Q: Which surface does the binder cover? The target is Nocardia EspC, and the binder is an antibody Fv.

Target: MSGSNALSVDIEGLRGAAATLRDGSATLRRQSRRVDDHAFGGSGEQAGRNYARQGSAVHSGFEHVADCLRNWGMALAATADVFDSAASEYQRLDRERAARISGG

Starting design: VH: EVQLAESGGGLVQPGGSLRLSCAASGFTISEYYMHWVRQVTGNGLEWVSTIMYADIIYYSDSVKGRFTVSRENAKNALFLQINGLRAGDTAVYYCARDLASAYFQFDLWGRGTLVTVSS VL: DIQMTQSPSSLSASLGDRVTITCRASQTVYKYLNWYQQKPGKAPKLLIYGASNLEIGVPSRFSGSGSGTDFTLTISSLQPEDFATYYCQQTYYIDLLTFGQGTRLEIK

Co-folded model of the target and the binder:
Amino acid sequence: MSGSNALSVDIEGLRGAAATLRDGSATLRRQSRRVDDHAFGGSGEQAGRNYARQGSAVHSGFEHVADCLRNWGMALAATADVFDSAASEYQRLDRERAARISGG
Amino acid sequence: EVQLAESGGGLVQPGGSLRLSCAASGFTISEYYMHWVRQVTGNGLEWVSTIMYADIIYYSDSVKGRFTVSRENAKNALFLQINGLRAGDTAVYYCARDLASAYFQFDLWGRGTLVTVSS
Amino acid sequence: DIQMTQSPSSLSASLGDRVTITCRASQTVYKYLNWYQQKPGKAPKLLIYGASNLEIGVPSRFSGSGSGTDFTLTISSLQPEDFATYYCQQTYYIDLLTFGQGTRLEIK
């Protein structure tokens, strides 16, 4: 920052952190869907079901992984919302302070 | 296929109300930010409202207190309740999807629904 | 509030021309600027996000540049399907999400 306010909130920093979290969330949710597609949609996996014990354990493991990825992705998204909301709140307060100083 | 479809527009008298709907298909609406944008015929675009993941909502100053955005995940739909309508609210209303990225880019838009407030 | 001013308001150009449209913010919006194309009777279509990132499916003749207050959309070789109105949008102030007034591009 150009030093105009040494104690000010780093708004761009908050927006950047939110962006990073959202990119991570999108990636995790995309991978969760890919895992779900292989676990539920099966690429003609009747042969896999003929190996029921091993196939069932593998299938269950994939479902658990997809759930974990989904939950982590949602947590990152919610955190990103908080960062952007905080940035927006600081920006709004700053605009309100400027308006009061100008006397409108 | 991935698309948005708005409905609920129409002719209304000043002070009246409408409920606009935006149906999403091909994707799950709760996984994205959703926006309303309006356009007066022959004029530019004006952002109206945003709803985020945690149901954090923003409204433009021109509609605060009169408009309410909501999302019904069971219906995979976005809604805009528009009350206290004025002549200045006459516009085509679009809903738009945002990939929830840093840049708040609206990557998918509906075809719009026309709201006309008669004098 | 933040004002987003596009220049020119309209312009005419020939096929194959290099076309430049500018967008000026009244305050810094850093890199938080998007560009949209809108053809008559159609919804807007995203072209550029974050000042310079090309949206998937958008032809490479489109490019964006700038940061802070001054931004440019460039079409390197104008094609017939590029006849449209172009809008910039700032997204640094997410409670405003302000659009520019538009630039109408006509083909001579």

A: It covers a helical face where target R15, R22 and R29 lie near acidic D81 and D84 and nonpolar M74, A77 and A78. Every structure and outcome discussed here is computed rather than measured. Numbering is sequential along each chain, not by an antibody scheme.

Q: What do heavy-chain Y58H and A100D do?

A: The tyrosine rests against target S88, and the alanine grazes R22. This design ranks higher and becomes the incumbent. In a shifted pose, the histidine only brushes target S85 and S88, while the aspartate meets A26 and forms a salt bridge with R30. An acid plausibly suits this arginine-rich helix, though neither swap is isolated.

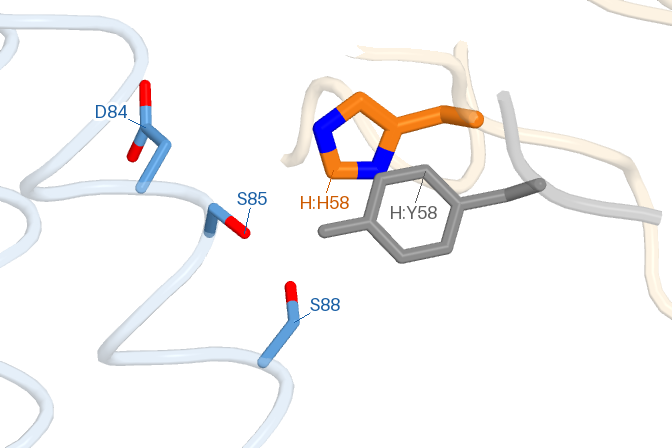
Heavy-chain Y58H near target D84, S85 and S88, with the old side chain gray, the new orange and target residues blue. Dashes in these pictures mark polar contacts in a single prediction; a bond that most other predictions lack is treated as absent in the text.

Q: And heavy-chain Y53S with light-chain Y92N?

A: Heavy-chain Y53 covers target M74, A77 and A78, hydrogen-bonds to R29 and makes a backbone hydrogen bond with D81. Light-chain Y92 leans on target R15. The design ranks far lower, with no reliable pose. Losing both rings probably removes useful packing.

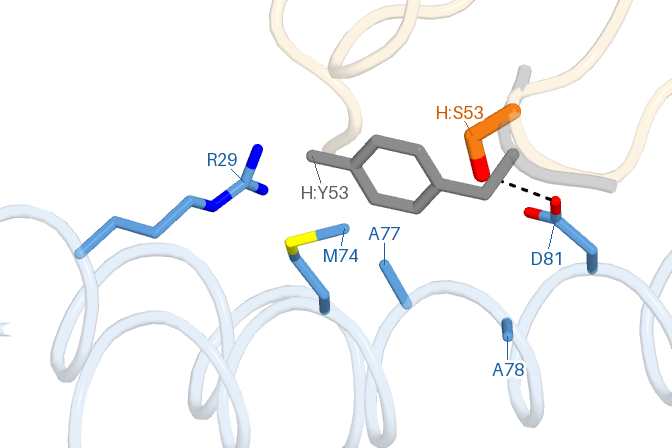
Heavy-chain Y53S with target R29, M74, A77, A78 and D81.

Q: What about heavy-chain S30I and E31Q?

A: The serine grazes target M74; the glutamate has a salt bridge with R70 and a backbone hydrogen bond with R29. The ranking is about level, so the incumbent stays. Isoleucine gains no contact, while glutamine keeps the backbone bond and rests against target R70, suggesting that bridge is dispensable.

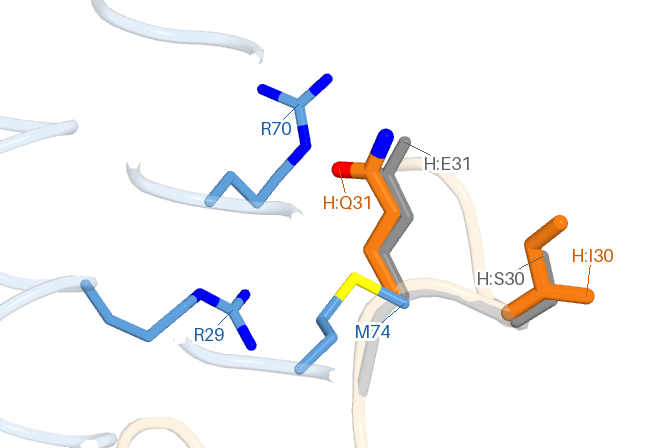
Heavy-chain S30I and E31Q with target R29, R70 and M74.

Q: How about heavy-chain Y33R and Y53L?

A: Heavy-chain Y33 hydrogen-bonds to target R22 and D81, and heavy-chain Y53 covers the nonpolar patch. The pair is expected to help and is carried forward. Leucine keeps target M74, A77 and the D81 backbone bond, while arginine sits near like-charged R22. The pose shifts, pairing heavy-chain D100 with target R22 and heavy-chain H58 with target S85, which may offset that repulsion.

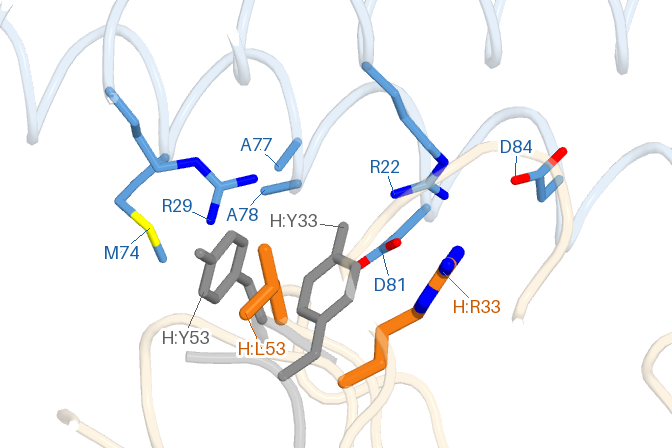
Heavy-chain Y33R and Y53L with target R22, M74, A77 and D81.

Q: What comes of heavy-chain R33V, I56W and F104Y with light-chain L96G?

A: In that order, the old residues neighbor target R22, contact V82 and S85, rest on D84 and graze R95. The design is far inferior by the score and cannot be placed reliably. Tryptophan may crowd the helix, but no single cause is identifiable.

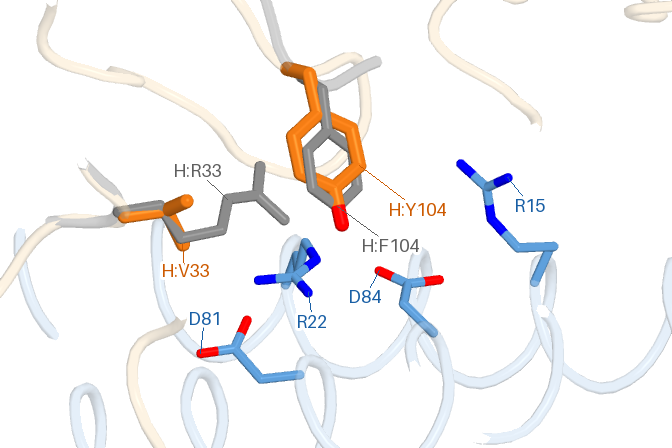
Heavy-chain R33V and F104Y overlaid on the earlier pose, with target R15, R22, D81 and D84.

Q: And heavy-chain E31Q with F104N?

A: The glutamate touches target R29, R70 and M74; the phenylalanine lies against D84. This design is predicted to bind much more weakly. Glutamine keeps those neighbors without the salt bridge, asparagine finds no steady partner, and heavy-chain A102 leaves target A19. Since the glutamine seemed harmless earlier, suspicion falls on losing the ring in this setting.

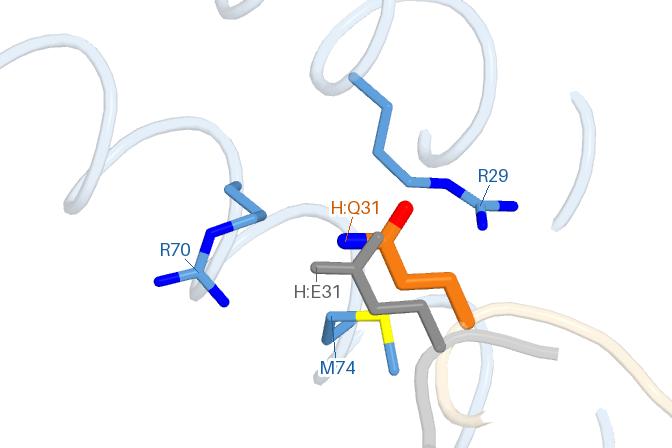
Heavy-chain E31Q with target R29, R70 and M74.

Q: What of heavy-chain A102Y with light-chain D95Y?

A: The alanine touches target A19 and has a backbone bond with R15; the aspartate pairs with R95. These swaps are expected to hurt. Heavy-chain Y102 keeps alanine's contacts, and light-chain Y95 reaches target S88, Q91, R92 and R95. That broader contact may not repay the lost salt bridge.

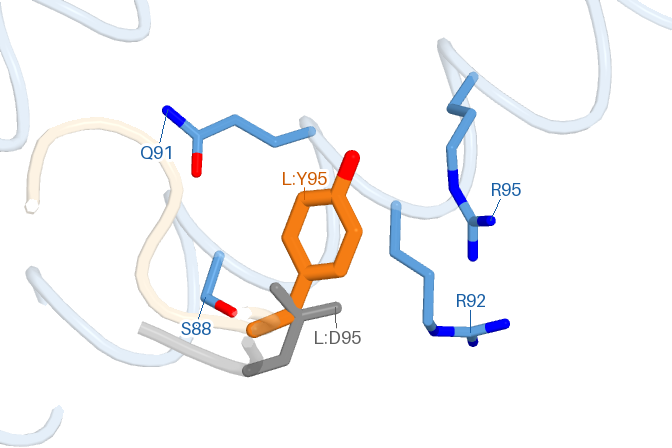
Light-chain D95Y with target S88, Q91, R92 and R95.

Q: How do heavy-chain M52Q and light-chain Y92I fare?

A: The methionine lies against target D81, and the tyrosine has a backbone bond with R15. The design ranks far lower and its pose is uncertain, so contacts cannot explain the drop.

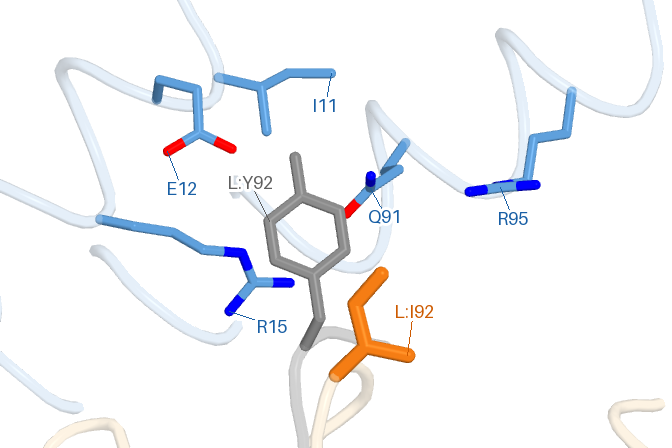
Light-chain Y92I with target I11, E12, R15 and Q91.

Q: What about heavy-chain E31Q, L99S, F104N and Q105E together?

A: The glutamate meets target R29, R70 and M74, and the phenylalanine meets D84; heavy-chain L99 and Q105 have no steady target contact. This design is superior by the score and becomes the incumbent. Heavy-chain Q31 keeps target R29 and M74, while the other new residues make no lasting contact.

Heavy-chain E31Q and F104N alone ranked far lower, so L99S, Q105E or both make the difference. The contacts don't show why; loop shape or extra negative charge near the target's arginines might contribute.

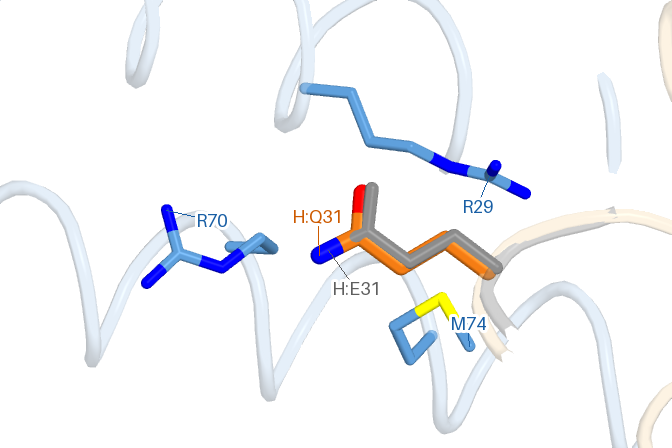
Heavy-chain E31Q beside target R29, R70 and M74.

Q: And heavy-chain Y32N with light-chain Y92D?

A: The first tyrosine has no steady target partner; the second has the backbone bond with target R15. Predicted binding is much weaker, with no dependable pose. Either ring might support its loop's shape.

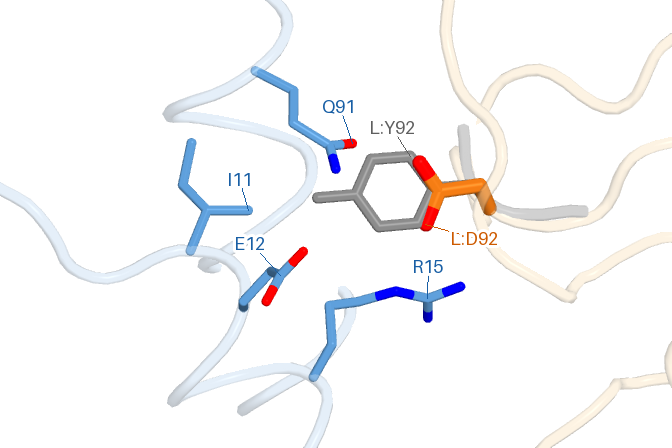
Light-chain Y92D overlaid on the earlier pose, with target I11, E12, R15 and Q91.

Q: What do heavy-chain R33K and D100S do alongside light-chain I94P and L96V?

A: Respectively, the old residues rest on target R22, form a salt bridge with R29, cover D84 and S88, and touch R95. The design is far inferior by the score, and its placement is unresolved. Removing the acid or constraining a loop with proline could each be responsible.

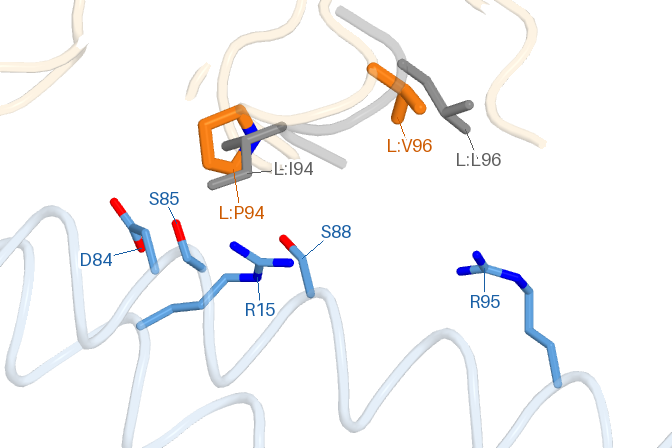
Light-chain I94P and L96V with target D84, S88 and R95.

Q: How about heavy-chain M52I and S101M?

A: The methionine contacts target D81, and the serine brushes R22. These swaps are expected to hurt greatly. Isoleucine still meets target D81, and the new methionine only grazes A26 and R30. However, the pose shifts and heavy-chain A54 and I56 lose target D81, perhaps reflecting a poorer fit for their loop.

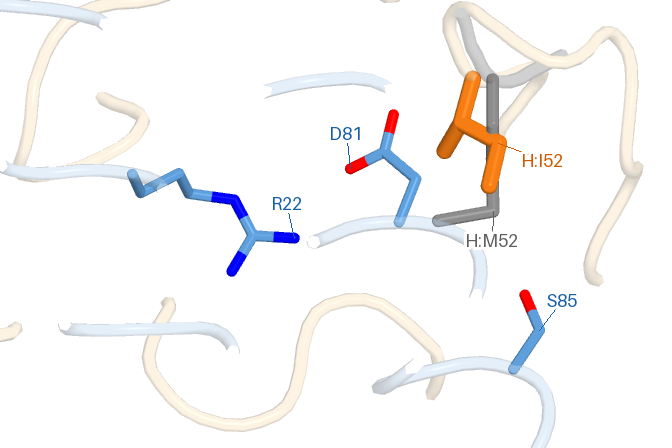
Heavy-chain M52I with target R22, D81 and S85.

Q: And heavy-chain L53T with light-chain Y93L?

A: The leucine covers target M74 and A77, with a backbone bond to D81; the tyrosine rests on Q91. The design ranks far lower. Threonine adds a hydrogen bond to target D81 but leaves the nonpolar patch. Light-chain L93 meets target S88 and Q91, while light-chain D95 loses its salt bridge. The new polar contacts apparently cannot replace what is lost.

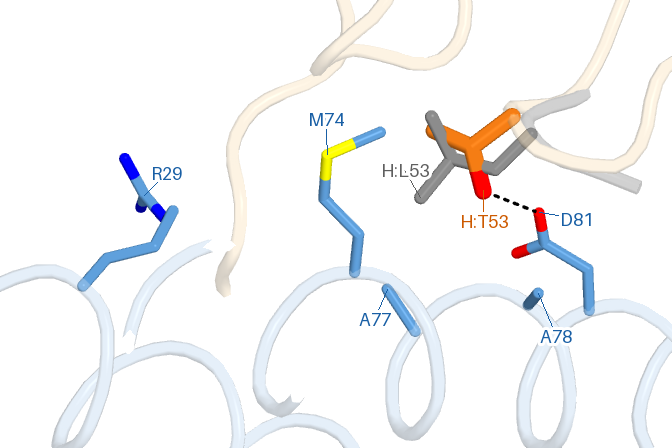
Heavy-chain L53T with target M74, A77 and D81.

Q: What comes of heavy-chain D100E with light-chain Y92Q?

A: The aspartate pairs with target R29, and the tyrosine has its backbone bond with R15. The design is predicted to bind much more weakly. Glutamate bridges to target R29 and R33, and glutamine keeps the backbone bond. Yet light-chain I94 loses target S88, light-chain D95 loses target R95, and heavy-chain A54 loses its bond with target D81, which may outweigh the gains.

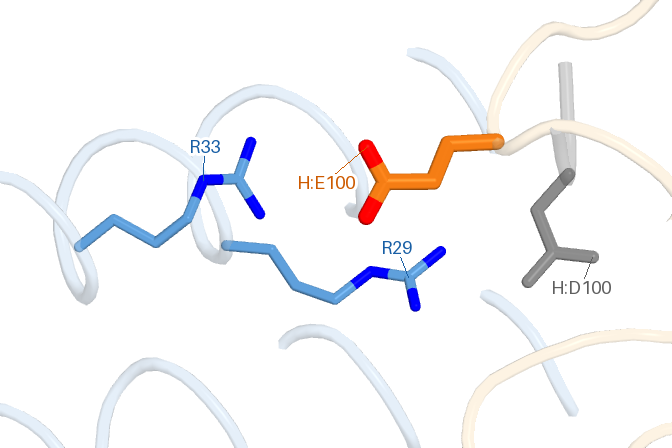
Heavy-chain D100E with target R29 and R33.

Q: What about heavy-chain Q31E and A54G?

A: The glutamine touches target M74 and the alanine A78, with backbone bonds to R29 and D81 respectively. The design is inferior by the score. Glutamate keeps only target M74, and glycine has no steady contact, possibly because losing the methyl group loosens the loop.

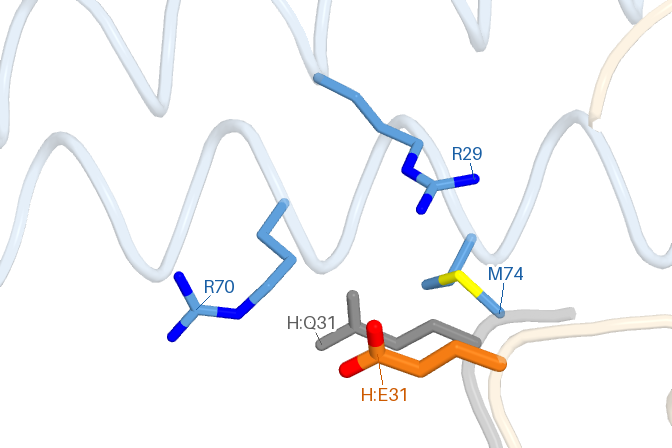
Heavy-chain Q31E with target R29, R70 and M74.

Q: And heavy-chain L53P with light-chain Y92F?

A: The leucine contacts target M74, A77 and D81; the tyrosine bonds with R15. The design ranks far lower. Phenylalanine keeps that backbone bond and lies against target I11, E12 and R15, but proline merely brushes D81. Proline, which lacks a backbone NH and leaves the nonpolar patch, is the likelier cause.

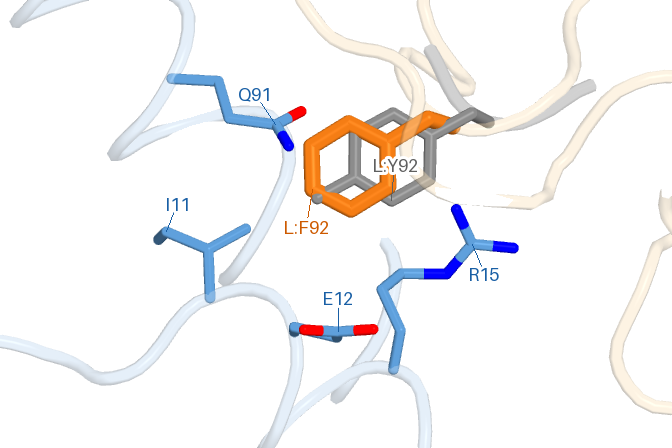
Light-chain Y92F with target I11, E12, R15 and Q91.

Q: Which design is best overall?

A: The incumbent carrying heavy-chain E31Q, Y33R, Y53L, Y58H, L99S, A100D, F104N and Q105E, with the light chain unchanged. It ranks far higher than the start, and its predicted interface is moderately confident.

Final design: VH: EVQLAESGGGLVQPGGSLRLSCAASGFTISQYRMHWVRQVTGNGLEWVSTIMLADIIHYSDSVKGRFTVSRENAKNALFLQINGLRAGDTAVYYCARDSDSAYNEFDLWGRGTLVTVSS VL: DIQMTQSPSSLSASLGDRVTITCRASQTVYKYLNWYQQKPGKAPKLLIYGASNLEIGVPSRFSGSGSGTDFTLTISSLQPEDFATYYCQQTYYIDLLTFGQGTRLEIK

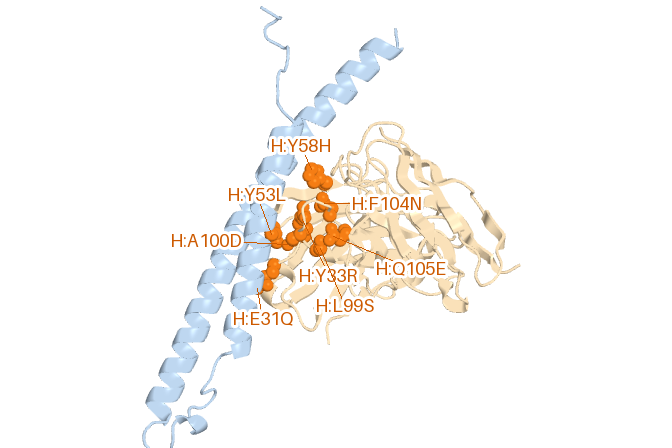
The whole final complex, with the target pale blue, the binder pale orange and changed side chains as orange spheres.

Q: What does this target want from a binder?

A: The predictions favor nonpolar side chains at heavy-chain 52, 53, 54 and 56, covering the helix from target M74 to S85 and making backbone hydrogen bonds with D81. They also favor aspartates at heavy-chain 100 and light-chain 95 facing target arginines, with light-chain Y92, Y93 and I94 against target R15, Q91 and S88.

They disfavor small polar residues or proline at heavy-chain 53, glycine at heavy-chain 54, and replacing heavy-chain M52 or light-chain Y92 or D95. These swaps always come with others, so individual blame remains an inference. Extra contacts alone do not ensure a higher rank, and loop residues with no steady target contact can change how other swaps fare.